Scientist: The target is UPF0235 protein DWC01_06630, from Archaea.

Target sequence: MDLGRCLTSTLDGAVVLDVEVQPGSTRQGVTGYNKWRSRLCVAVRVEAKQGQANQALVHVLAAQFGIKVAQIEVSTGHRSKQKSLRITASTHTELLERMRVLVEAVQ

Starting nanobody binder, numbered sequentially: QLQLVESGGGLVQAGGSLRLSCTASGSPSIMGWFRQGPGKEREFVAVISKSGKAIYYVDSVKGRFTISRDNAKNTLYLQMNSLKSEDTAVYYCAAIDMYAIDALYYWGKGTRVTVSS

A model of the two together, with the target as the first chain:
């Protein structure tokens, strides 16, 4: 399983994380990794309505990565279950390794 | 609410060693250490999964620090060797229960580590 496929470093020093979001869940947080789509799987409790899922996604990932909400934002896929997030002030390696721990914890 | 209590902080000379402990009131999925140096933001140090098979360290501590946990005692450890002045910080125990409703980090109150030259 190559979790690094969902992380892309940008030229301006940010990292883009590709996710697949399940709204309306009984859980919040990282639930696994989709190796076929190369996306981190994340569940949120809120239903998919105008920005509610995006806000919940940002907050739960900030909490689980141990970073500030200001460091993470939805960059693409605002109206899709397949989204990308732009993360600042963390390195590719830091995010990859924290993600490995989160994915292992749910397997 | 998950409770985390750190211990083992103190004053140590550069090159020395110190062992931190953190006792949890439950059995969280992920435990780890963060630290906050004087005038700095809190930063990640190390994290370990419940199985102990997934471990990550920030590059600045690799080879010097060893994280471990004893699930029977609900206790997290950080063995810090070859300490440097830049390791001076308040060290916070942190934990996530991935199956809890809010799945957020819980934080201890911190234990101070001072490395003198």

Colleague: The structures and binding effects discussed here all come from computed predictions rather than measurements.

Scientist: Take the binder replacement S49→H. Does predicted binding go up, go down or stay flat?

Colleague: Down. Binder S49 hydrogen-bonds to E104 on a target helix, and with histidine there the candidate has no reliably predicted position on the target. The ring may be too bulky to stand in for the small hydroxyl. The starting design remains the incumbent.

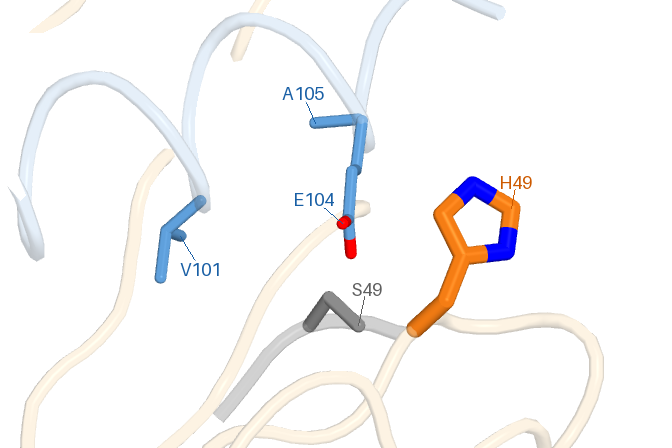
Binder S49→H, with the old side chain gray, the new one orange and target V101, E104 and A105 blue. Only one of the repeated predictions is pictured each time, with dashes for its possible hydrogen bonds; the text goes by what most predictions agree on, which may be fewer bonds.

Scientist: Would S49→Y + Y105→V strengthen the binder's grip?

Colleague: No, the predicted grip weakens. The candidate gives up both the serine that bonds to target E104 and the ring that rests against target A63, and no convincing complex emerges. Either change could be responsible.

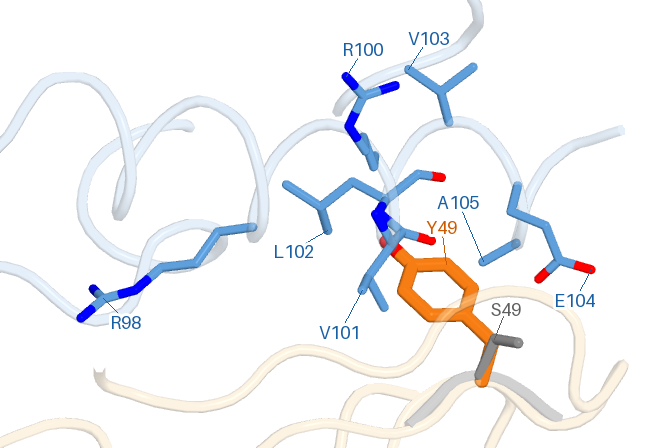
Binder S49→Y, overlaid on the earlier design's pose, with target residues including V101, E104 and A105.

Scientist: Does I101→Q make the association less stable?

Colleague: No, modelled stability is about the same. Binder I101 lies against R45 in a target loop, while the glutamine version makes a backbone hydrogen bond to that residue. Backbone bonding needs no particular side chain, which may explain the tolerance. The incumbent keeps isoleucine.

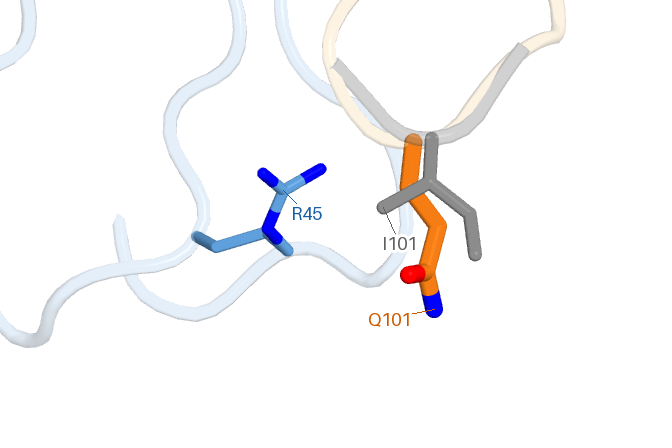
Binder I101→Q beside target R45.

Scientist: Is Y56→E + Y105→W favourable or unfavourable for binding?

Colleague: Favourable, by prediction, and both replacements enter the incumbent. Binder Y56 lies against target E94 and E97, whereas E56 contacts target E97 and R98, forming a salt bridge with R98 despite the nearby negative charge of E97. At binder position 105, tyrosine's packing against target A63 gives way to a hydrogen bond from tryptophan to the A63 backbone. Binder I96 loses its contact with target Q64. The new polar interactions plausibly outweigh the costs, but neither replacement can be credited alone.

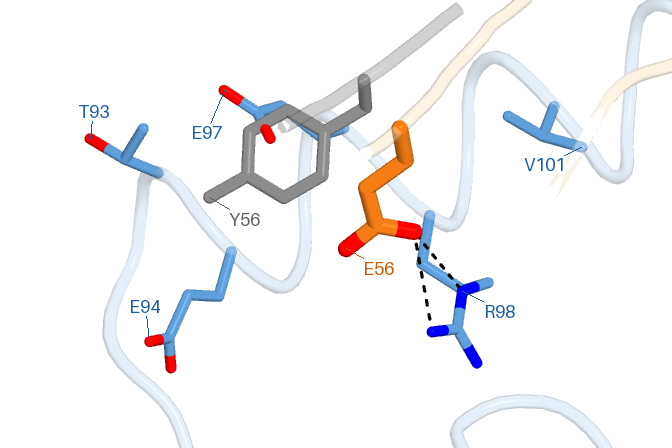
Binder Y56→E with target residues including E94, E97 and R98.

Scientist: Up, down or flat: how does M98→Y + Y99→F affect binding?

Colleague: Sharply down in the prediction. Binder M98 nestles among target V30, Q64, L102 and V106, with a backbone hydrogen bond to target R27. Binder Y99 touches target R27 and V106 and hydrogen-bonds to the V106 backbone. The candidate cannot be placed with confidence. A rigid ring may not fit where flexible methionine does, and phenylalanine lacks tyrosine's hydroxyl.

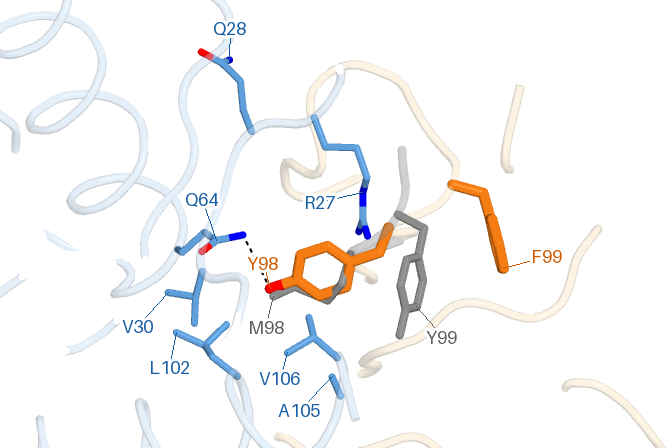
Binder M98→Y + Y99→F with target residues including R27, V30, Q64, L102 and V106.

Scientist: Would E56→Y + Y99→F tighten the hold on the target?

Colleague: No, computed binding stays roughly where it is, and the incumbent stands. Binder Y56 trades the salt bridge to target R98 for a hydrogen bond and lies along target E94, E97 and R98. Binder F99 still touches target V106, but loses the hydrogen bond and the target R27 contact. This suggests that M98→Y is the greater problem in the previous candidate, though the replacements here could be offsetting each other.

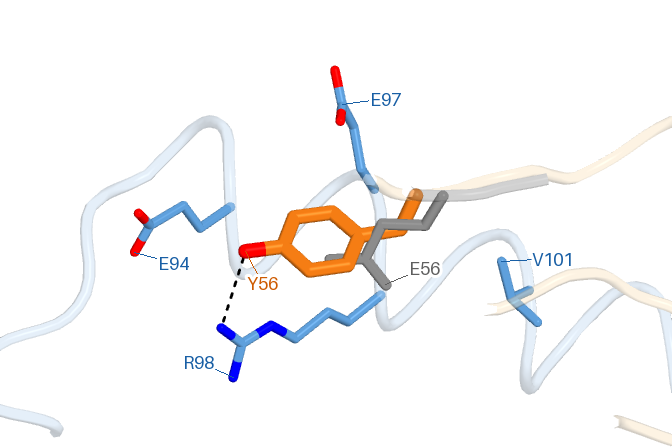
Binder E56→Y with target E94, E97, R98 and V101.

Scientist: Does S29→G make the complex less stable?

Colleague: Yes, it is predicted to be far less stable. Binder S29 only grazes target A105, yet the glycine candidate has no dependable bound arrangement. So light a contact does not explain the drop. Glycine's flexibility may loosen the loop carrying binder I30, which sits against target V101, L102 and A105.

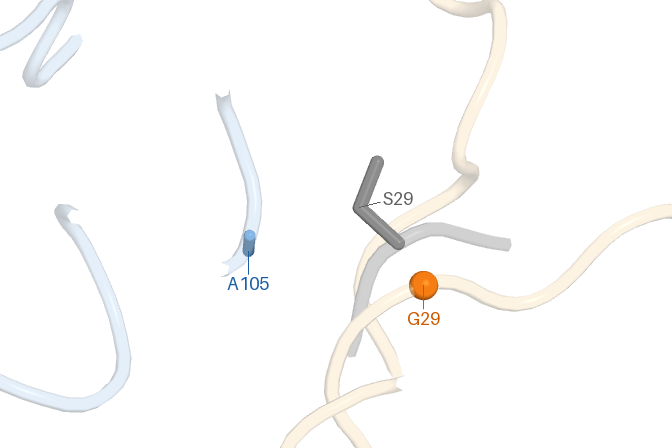
Binder S29→G near target A105.

Scientist: Would you call A54→K + W105→I favourable or unfavourable?

Colleague: Strongly unfavourable for predicted binding. Binder A54 fits against target V101 and E104, and binder W105 bonds to the backbone of target A63. With both replaced, the binder's placement becomes uncertain. Lysine may be too long, even with an acidic partner nearby, and isoleucine's side chain cannot donate a hydrogen bond.

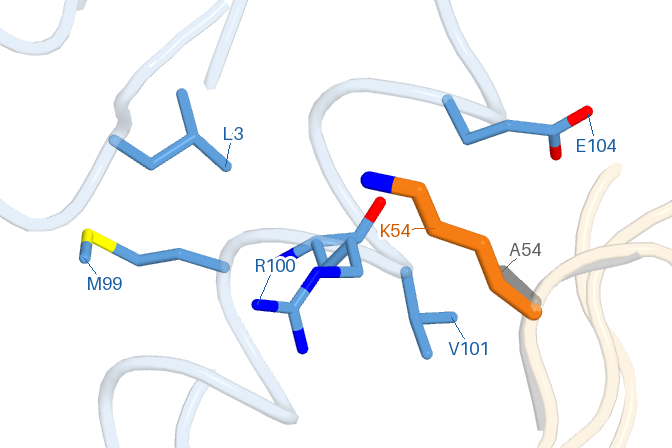
Binder A54→K, superimposed on the earlier design's pose, with target residues including R100, V101 and E104.

Scientist: With A54→M + D102→Y, is binding up, down or flat?

Colleague: Far down, as modelled. The alanine against target V101 and E104 again becomes a long side chain, while binder D102, which just brushes target V60, becomes aromatic. No trustworthy complex results. Crowding at binder position 54 would fit both the lysine and methionine candidates, but each carries another replacement.

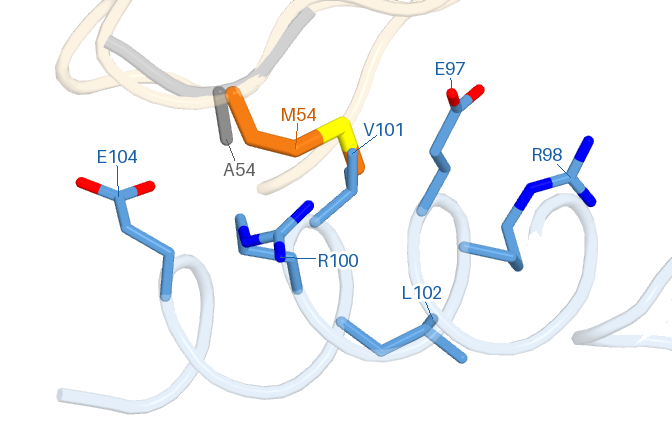
Binder A54→M, laid onto the earlier design's pose, with target residues including R100, V101 and E104.

Scientist: Would M98→E + D102→S strengthen the grip?

Colleague: No, the expected grip is much weaker, and the new contacts cannot be assigned reliably. Glutamate would bring a charge among target V30, L102 and V106, where methionine suits the nonpolar surroundings. That seems a likelier cause than disturbing binder D102's faint contact with target V60, although the effects are not separated.

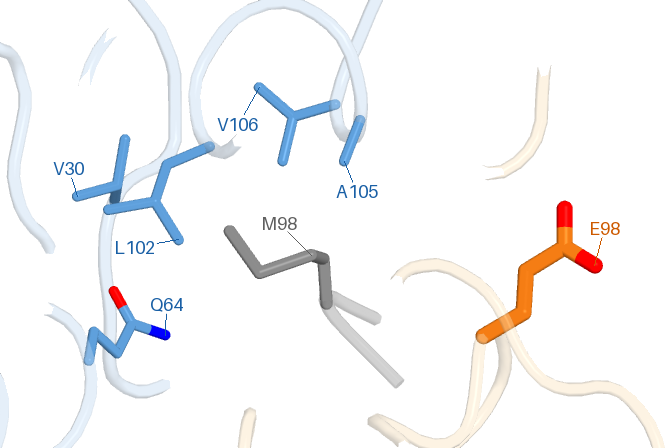
Binder M98→E, overlaid on the earlier design's pose, with target V30, Q64, L102, A105 and V106.

Scientist: Does S29→T make the association less stable?

Colleague: No, the predicted association becomes more stable, and T29 joins the incumbent. Like serine, it only skims target A105, so the contacts do not account for the gain. Branched threonine may steady the binder loop, which would also fit the loss with glycine.

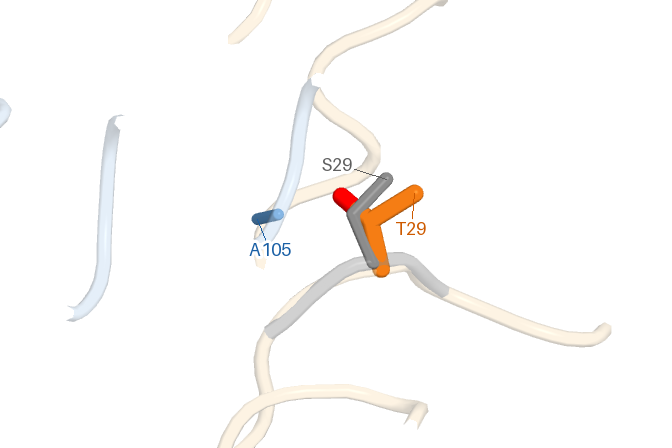
Binder S29→T near target A105.

Scientist: Is A103→S favourable or unfavourable?

Colleague: Neither; it looks neutral in the prediction. Binder position 103 keeps its backbone hydrogen bond to target Q64, and serine adds a bond to the backbone of target Q28. Meanwhile binder Y99 stops packing against target V106, perhaps cancelling the benefit. The incumbent keeps alanine.

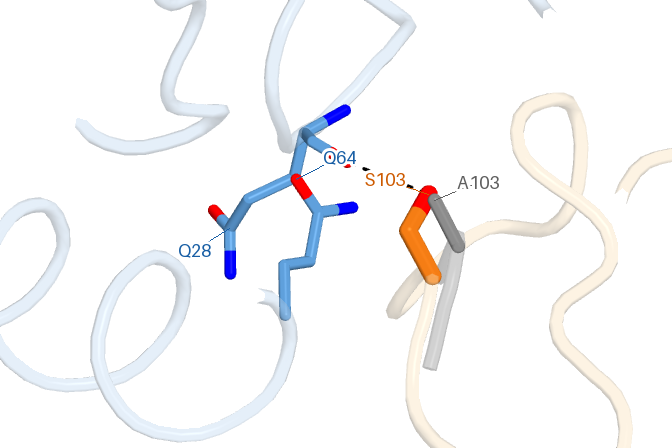
Binder A103→S with target Q28 and Q64.

Scientist: Up, down or flat for S49→R?

Colleague: Predicted binding goes steeply down. The serine that bonds to target E104 is gone, and no credible binding mode remains. Arginine could in principle pair with glutamate, but it probably lacks room this close to the helix.

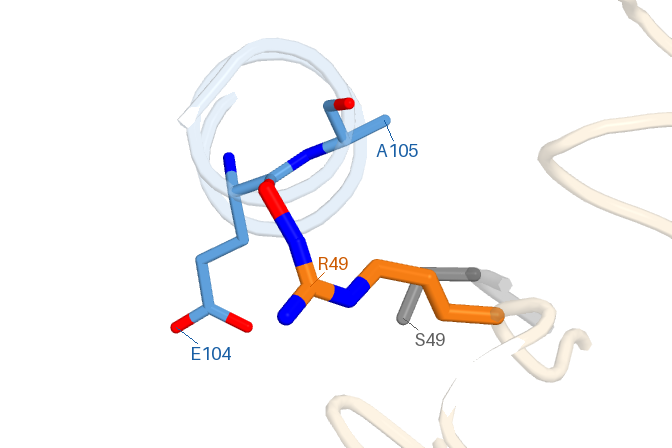
Binder S49→R beside target E104 and A105.

Scientist: Would S49→M give a firmer grip?

Colleague: No, the modelled grip weakens greatly, and how this candidate would sit is unclear. Methionine is longer than serine and has no hydroxyl to offer target E104. Since a flexible, uncharged residue also fares poorly, size looks like a shared difficulty at this position.

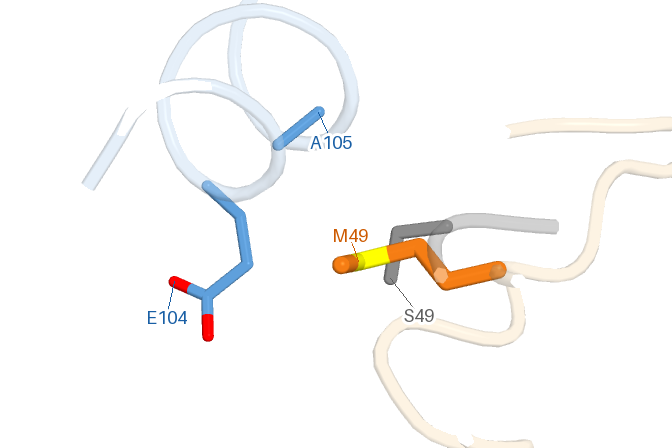
Binder S49→M beside target E104 and A105.

Scientist: Does S49→Y + S51→R make the complex less stable?

Colleague: Yes, computed stability falls a long way. Both binder serines hydrogen-bond to target E104, and with both replaced there is no reliable bound structure. Tyrosine at position 49 is a suspect, given the other large residues there, but this candidate alone cannot apportion the loss.

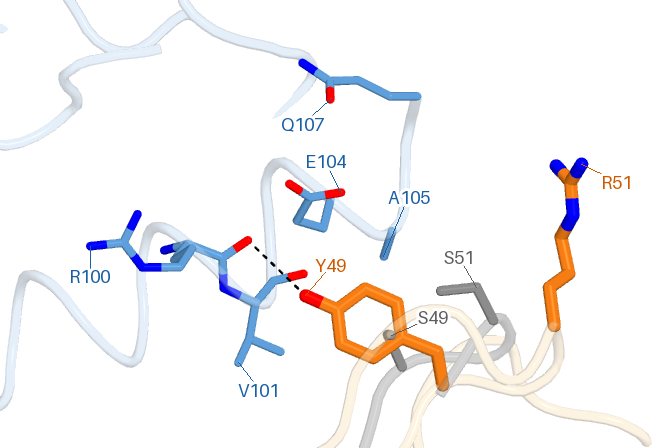
Binder S49→Y + S51→R with target R100, V101, E104, A105 and Q107.

Scientist: Is S49→T favourable or unfavourable for binding?

Colleague: Strongly favourable, by prediction, and T49 becomes part of the incumbent. Threonine preserves the hydrogen bond to target E104 and adds close contact with target V101, E104 and A105. Its extra methyl group appears to fill a small gap against the helix that cannot accommodate the larger side chains.

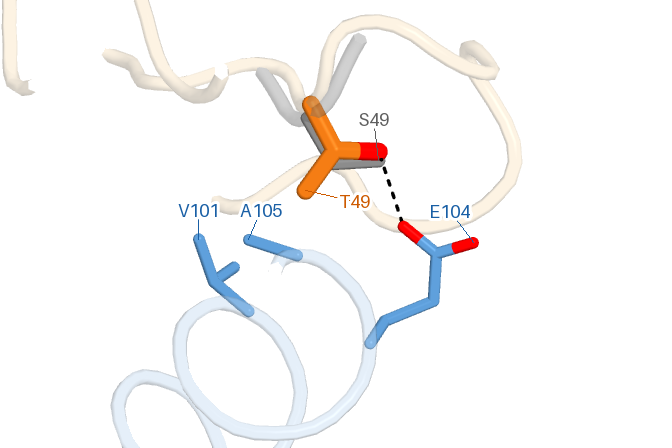
Binder S49→T with target V101, E104 and A105.

Scientist: Does S51→R on its own send binding up, down or leave it flat?

Colleague: Flat, as predicted. The hydrogen bond from binder S51 to target E104 becomes a salt bridge, whose benefit may be offset by the cost of ordering a long side chain and shedding water. This tolerance points toward tyrosine as the trouble in S49→Y + S51→R. The incumbent keeps S51.

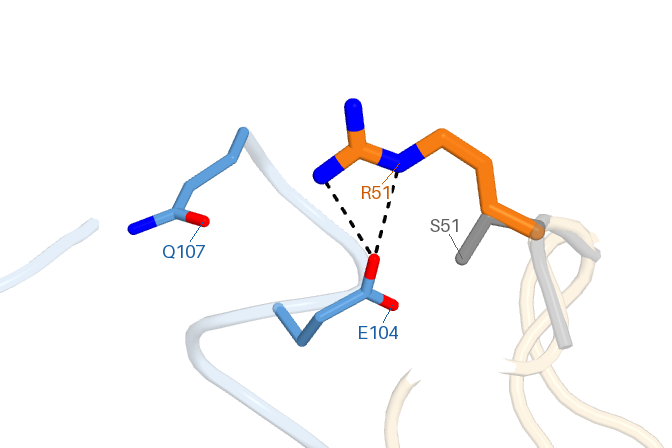
Binder S51→R with target E104 and Q107.

Scientist: Which design is best overall?

Colleague: The one carrying S29→T + S49→T + Y56→E + Y105→W, which is predicted to bind far better than the starting design, with a confidently modelled interface.

Its sequence: QLQLVESGGGLVQAGGSLRLSCTASGSPTIMGWFRQGPGKEREFVAVITKSGKAIEYVDSVKGRFTISRDNAKNTLYLQMNSLKSEDTAVYYCAAIDMYAIDALWYWGKGTRVTVSS

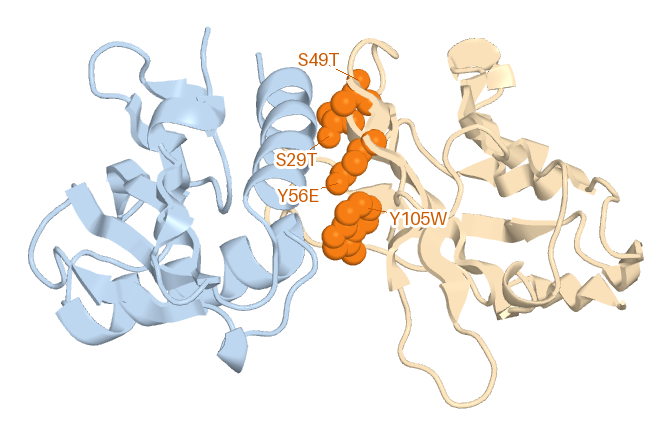
The whole final complex, with the target pale blue, the binder pale orange and side chains that differ from the start as orange spheres.

Scientist: What does this target want from a binder?

Colleague: The predictions favour a close fit along the target helix bearing V101, E104 and A105. Binder I30, V47 and A54 supply nonpolar contact there, while T49 and S51 hydrogen-bond to target E104. The clearest preference is for threonine at binder position 49, combining a hydroxyl with just a little bulk. Position 51 accepts serine or arginine, and position 29 favours threonine, possibly for loop shape.

Nearby, the predictions favour flexible, nonpolar binder M98 among target V30, L102 and V106, with an aromatic residue at binder position 99. Binder E56, paired with target R98, and binder W105, bonded to the backbone of target A63, are favoured together. Salt bridges from binder E41 and K62 to target K68 and E97, respectively, extend the interface. Binder positions 101 and 103 make backbone hydrogen bonds and tolerate glutamine and serine, respectively.

The predictions argue against large side chains at binder position 49 and glycine at 29. Less certainly, because the evidence comes from paired replacements, they also disfavour long side chains at binder position 54 and a ring or negative charge at 98.